# Minibinder variants against a Bacteroidota ABC transporter ATPase

The target was an ABC transporter ATPase from Bacteroidota, possibly just one domain of it.

Target sequence: MALRAQEPPTPRTPEPTNMTTLSPSSRVWIYASNKPFTEADVPAIRMQIKEFAQQWVSHNRQLRADADVLHNRFVVLMVDESQADASGCSIDKSVAFLKGLQAEYGVDLFNRMIFSYQDAAGQVYSVDRDTFARLYATEQINDDTLVFDPLVATKQDLDQAFVKKLSQSWHKRMI

Starting 79-residue minibinder: MSFSSSDELREIFMEIFEALLKILRSIAKELEEQKDDDDEEIEELIDFIDDMIKMLQLLKEQVEIDFALERERRRHHHQ

The site on the target ran from a helix bearing Ile91, Asp92, Val95, Ala96 and Lys99, across loops containing Phe110, Arg112, Met113 and Leu151, to a helix bearing Trp170 and Arg173. The binder's second helix lay along it and held every replaced position.

All structures and outcomes here were computed, and none was confirmed by experiment. Each variant was made from, and compared with, the best design so far, called the template.

1. Relative to the template, E64Y weakened the predicted interaction. Tyr64 rested against target Ile91 as the glutamate had, while binder Ala68 lost touch with that residue. The ring added bulk but no new partner, and may have displaced the helix.

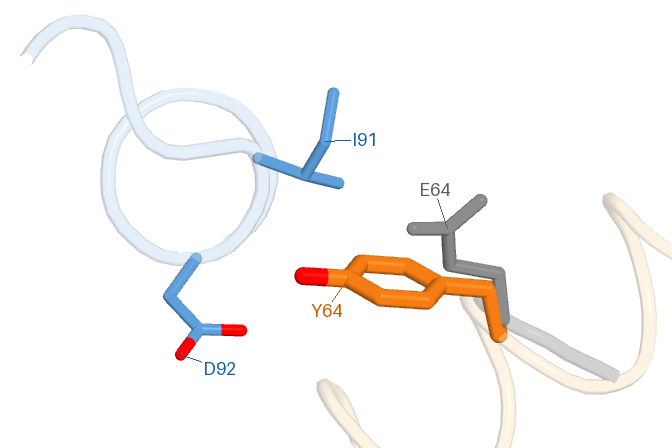
E64Y beside target Ile91 and Asp92, with the old side chain gray, the new one orange and target residues blue. Dashes in these pictures mark polar contacts in a single prediction; the discussion ignores those that don't recur across predictions.

2. With L58H, E64Q, R71I and R75L, predicted binding deteriorated. Leu58 had nestled among target Arg112, Met113, Leu151 and Trp170, whereas the more polar histidine reached only Leu151. Ile71 could not keep the salt bridge to target Asp92, and the binder shifted. Either loss could have contributed.

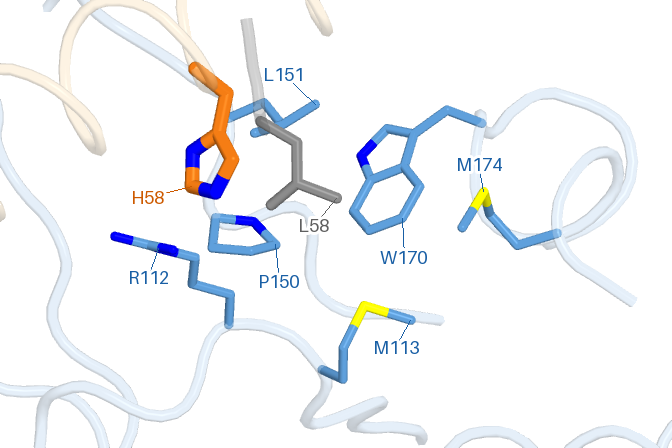
L58H among target Arg112, Met113, Leu151 and Trp170.

3. The combination of E61D, L69A, E72Q and R75Q was predicted to weaken binding. Asp61 kept the salt bridge to target Arg112, and Gln72 hydrogen-bonded to the backbone of target Asp92. Ala69, however, was too short to cover target Val95, Lys99 and Phe110 as leucine had, a plausible cost.

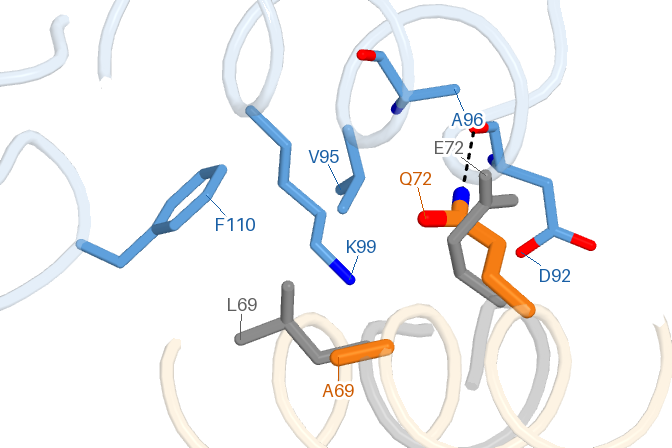
E72Q and L69A near target Asp92, Val95, Lys99 and Phe110.

4. For D51E, L69A, E72L and R75Y, the prediction was a large setback. No reliable pose emerged, so contacts could not explain it. The set again trimmed Leu69, and it lengthened Asp51, which had paired with target Arg173.

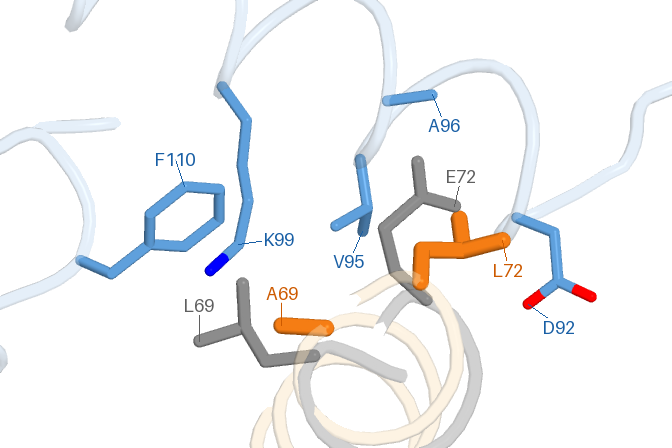
L69A and E72L near target Val95, Ala96, Lys99 and Phe110.

5. For modelled binding, M55I, E61R, L69H and R71I were together highly detrimental. The binder could not be placed with confidence. Repulsion was one possibility, since Arg61 put a positive charge where glutamate had paired with target Arg112. The side chains serving target Val95 and Asp92 had also changed.

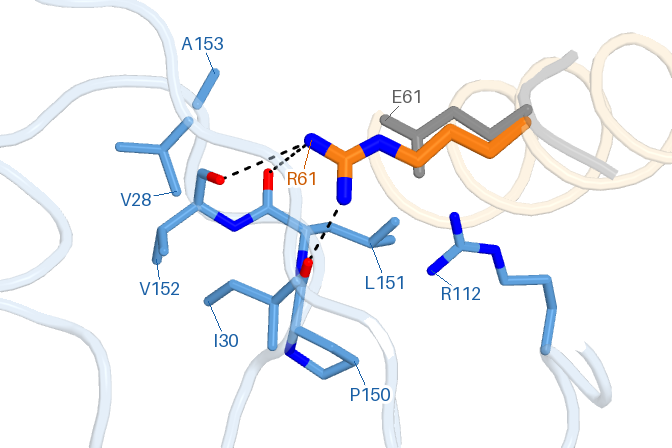
E61R near target Arg112, Pro150 and Leu151.

6. F48L, K54E, M55I and E61Q made the predicted interaction weaker than the template's. Glu54 gained a salt bridge to target Lys164 but sat near the like charge of target Asp149, lysine's former partner. Gln61 reduced the salt bridge with target Arg112 to a hydrogen bond. These changes may have outweighed Ile55's added packing against target Trp170.

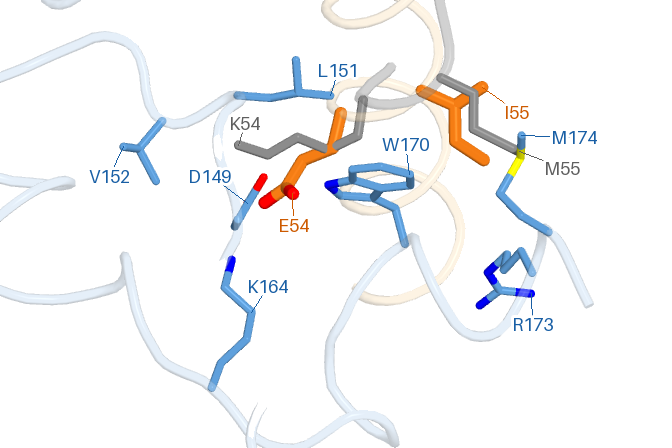
K54E and M55I near target Asp149, Lys164, Trp170 and Arg173.

7. With F48L, L58S, E64K and R75D, computed binding declined. Small, polar Ser58 retained only target Leu151, and Lys64 approached the like charge of target Arg27. Binder Glu61 switched from target Arg112 to Arg27, and binder Gln62 lost its hydrogen bonds to the target backbone, suggesting that the middle of the interface had loosened.

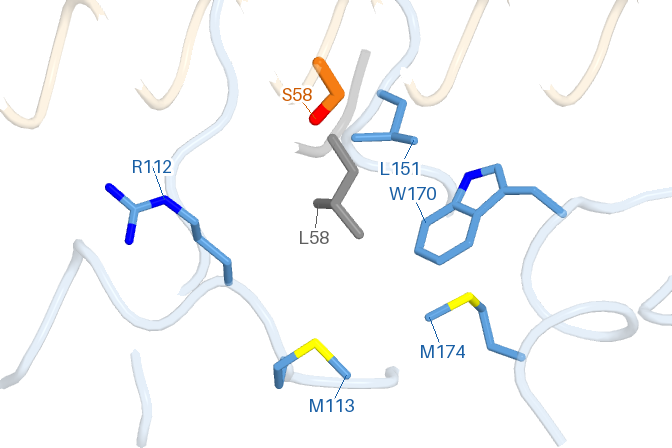
L58S among target Arg112, Met113, Leu151 and Trp170.

8. In the screen, D47K, E64L, E72D and R75I were predicted to weaken binding. Asp72 formed a salt bridge with target Lys99 but left Ala96. Leu64 stayed against target Ile91, while binder Ala68 again lost that contact. Lys47 hardly reached target Arg173, and no single cause stood out.

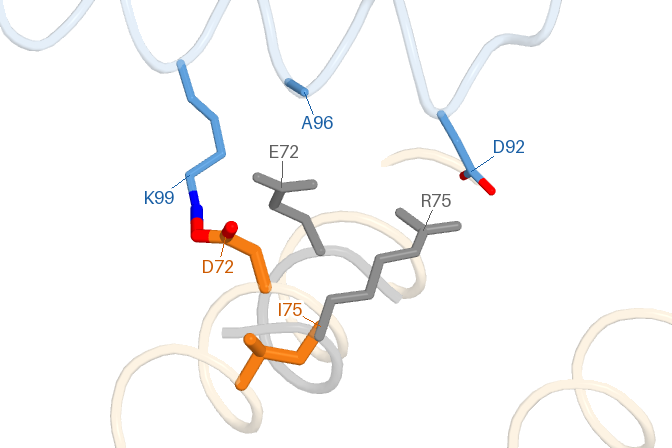
E72D and R75I near target Asp92, Ala96 and Lys99.

9. E64P amounted to a predicted setback. Proline still touched target Ile91, but binder Phe48 left target Arg173, and binder Leu58 left target Arg112 and Trp170, despite new contacts elsewhere. Proline lacks the backbone NH that a helix needs, so distortion could explain these distant losses.

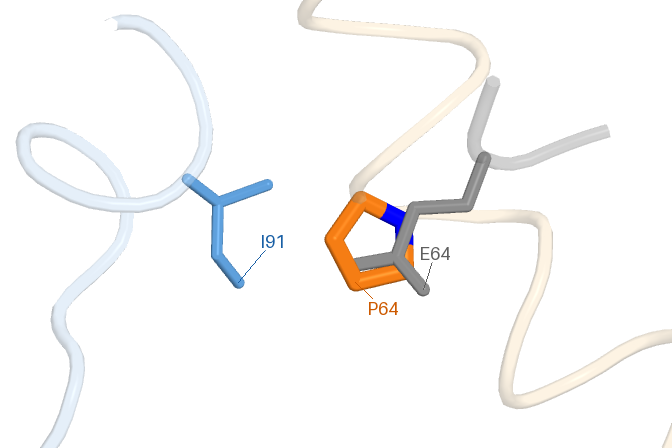
E64P beside target Ile91.

10. For predicted binding, H76E was beneficial, and this variant became the template. His76 had made no steady contact, whereas glutamate formed a salt bridge with target Lys99. Binder Ile65 also picked up target Tyr31. The new charge pair probably helped secure the end of the helix.

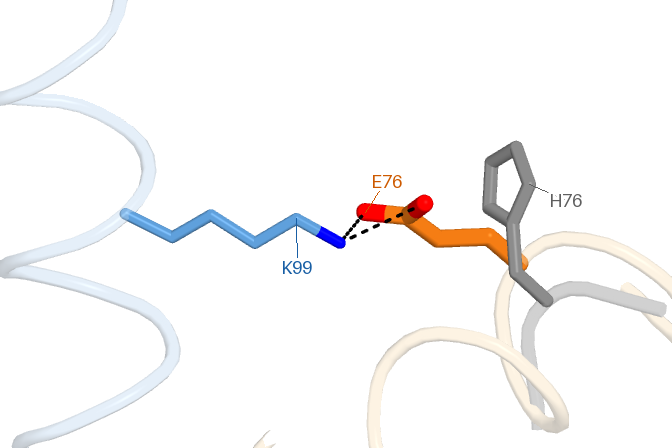
H76E beside target Lys99.

11. Relative to the template, E61N, Q62L, E64P and R71Q weakened the modelled interaction. Asn61 exchanged the salt bridge to target Arg112 for hydrogen bonds around target Arg27, and Leu62 could not hydrogen-bond to the backbone of target Phe110 and Arg112. Gln71 lost the salt bridge to target Asp92. The binder shifted, perhaps partly through the proline, and its Phe48 and Asp51 lost their packing against target Arg173.

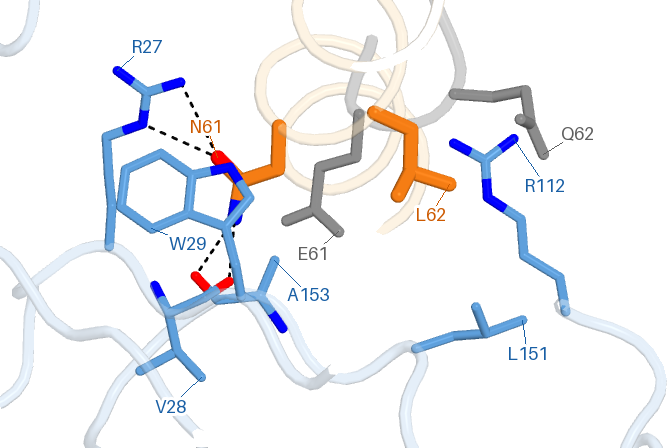
E61N and Q62L near target Arg27, Trp29 and Arg112, with the old binder laid onto the new pose.

12. With D47N, D51N, L58R and E72K, predicted binding worsened. Asn51 lost aspartate's hold on target Trp170 and Arg173. In a shifted pose, Arg58 left target Met113 and Trp170 to pair with target Asp149 and Asp157. The new salt bridges apparently did not make up for the lost interactions.

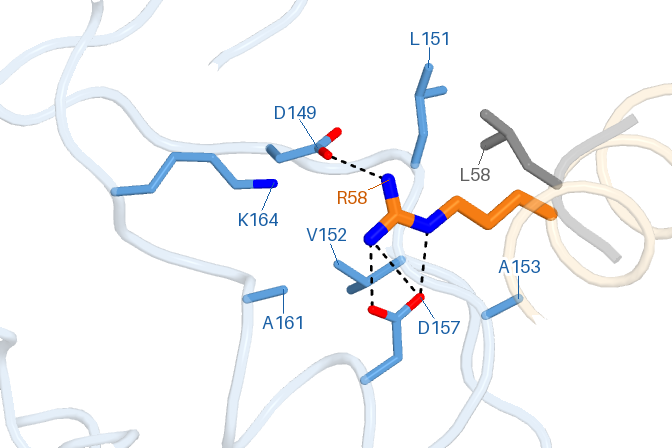
L58R near target Asp149, Leu151 and Asp157, with the old binder laid onto the new pose.

13. K54A, M55I, L59Y and A68S were predicted to strengthen binding, and all were carried into the template. Ala54 gave up the salt bridge to target Asp149 but kept Trp170 and removed a like charge near Lys164. Ile55 retained methionine's partners. Tyr59 reached target Met113, where leucine had made no steady contact, and Ser68 hydrogen-bonded to target Asp92. Binder Asp47 gained salt bridges to target Lys172 and Arg173, and binder Asp51 added one to Lys172. No replacement could be credited alone.

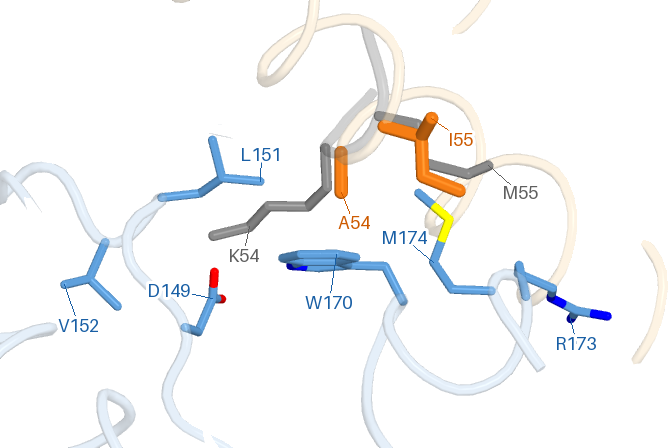
M55I and K54A near target Asp149, Trp170, Arg173 and Met174.

14. F48Y, L58F, R71Q and E72G added up to a large predicted setback. Without a trustworthy pose, the cause stayed uncertain. Phenylalanine may have fitted poorly into Leu58's niche, glycine tends to destabilize helices, and Gln71 lacked the charge that had paired with target Asp92.

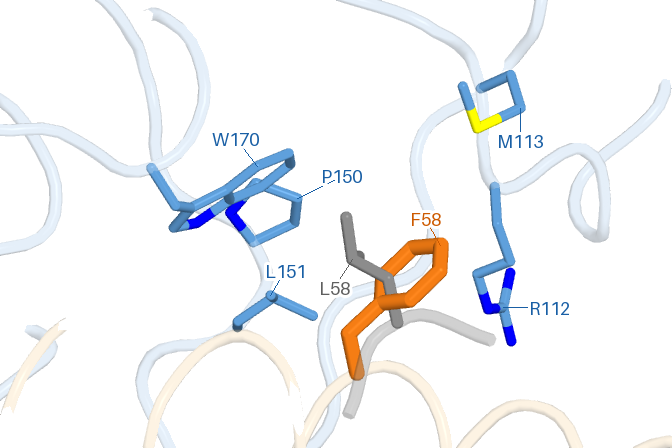
L58F among target Arg112, Met113, Leu151 and Trp170.

15. For predicted binding, Q57E was about neutral, and the template was kept. Gln57 had rested on target Leu151, which glutamate only grazed. That contact therefore seemed to contribute little.

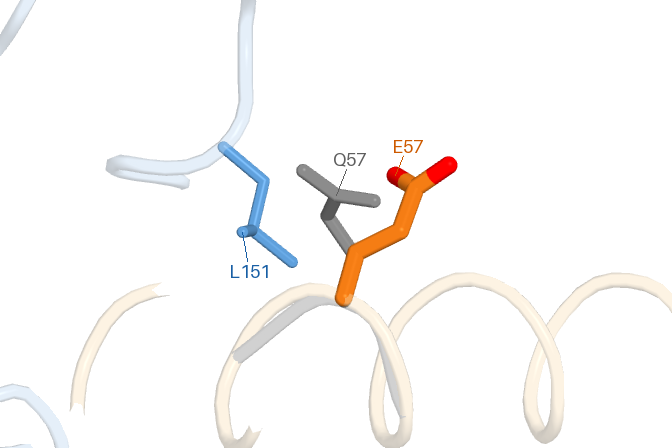
Q57E beside target Leu151.

16. E61F, I65F, E72L and E76K made the predicted interaction far weaker than the template's. Phe61 lay against target Arg112 without a salt bridge, Phe65 traded Arg112 for target Tyr31, and both Leu72 and Lys76 lost target Lys99. The binder shifted, and its Asp47, Phe48 and Asp51 shed contacts. Added hydrophobic surface seemed a poor substitute for matched charges.

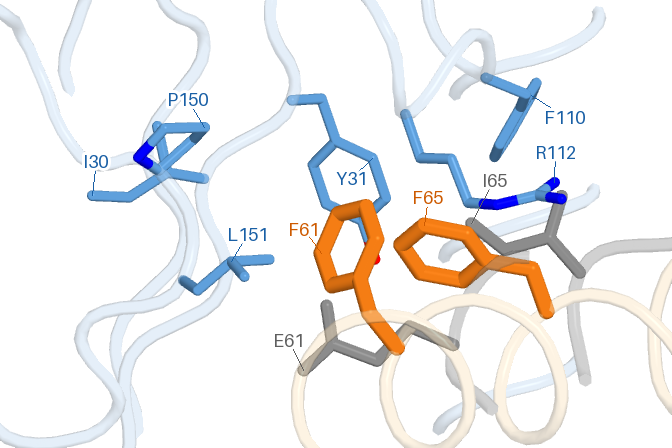
E61F and I65F near target Tyr31, Phe110, Arg112 and Leu151.

17. With D47E, L58Y, L69V and R71S, computed binding deteriorated sharply. No dependable pose was available to explain why. The set put another ring in place of Leu58, shortened the side chain covering target Val95 and Phe110, and removed the arginine paired with target Asp92.

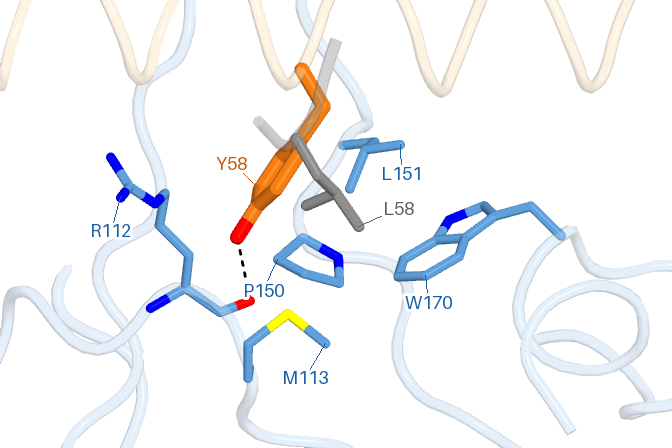
L58Y among target Arg112, Met113, Leu151 and Trp170.

The best design was variant 13, carrying K54A, M55I, L59Y, A68S and H76E. It had a confidently modelled interface and was predicted to bind far better than the starting design.

Final sequence: MSFSSSDELREIFMEIFEALLKILRSIAKELEEQKDDDDEEIEELIDFIDDMIAILQLYKEQVEIDFSLERERRREHHQ

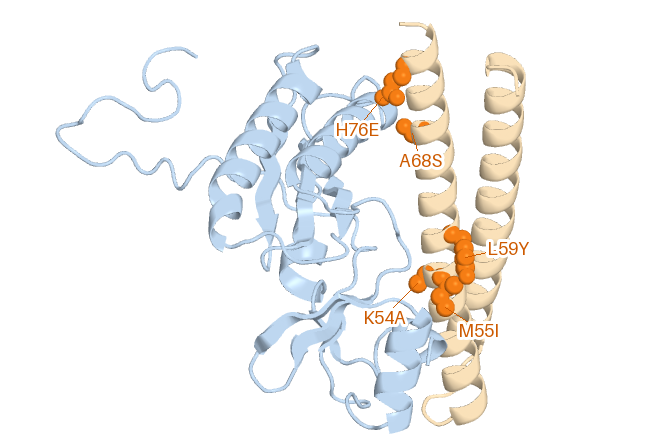
The final complex, with the target pale blue, the binder pale orange and side chains that differ from the start as orange spheres.

The predictions favored an unbroken helix with a hydrophobic center and matched charges along its length. Binder Leu58 sat among target Arg112, Met113, Leu151 and Trp170, with Ile55 and Tyr59 packing nearby and small Ala54 against Trp170. Binder Phe48 lay on target Arg173, Ile65 on Phe110, and Leu69 on Val95 and Phe110.

Acidic side chains suited binder positions 47 and 51 (facing target Lys172 and Arg173), 61 (Arg112) and 76 (Lys99), with position 76 supported by a single replacement. Binder Arg71 and Ser68 served target Asp92, and Gln62 supplied hydrogen bonds to the target backbone.

The predictions disfavored tyrosine or proline in place of binder Glu64, each tested alone. They also argued against polar, charged or aromatic substitutes for Leu58, shortening Leu69, and removing the charge from Glu61 or Arg71, although those changes were only tested in combination with others.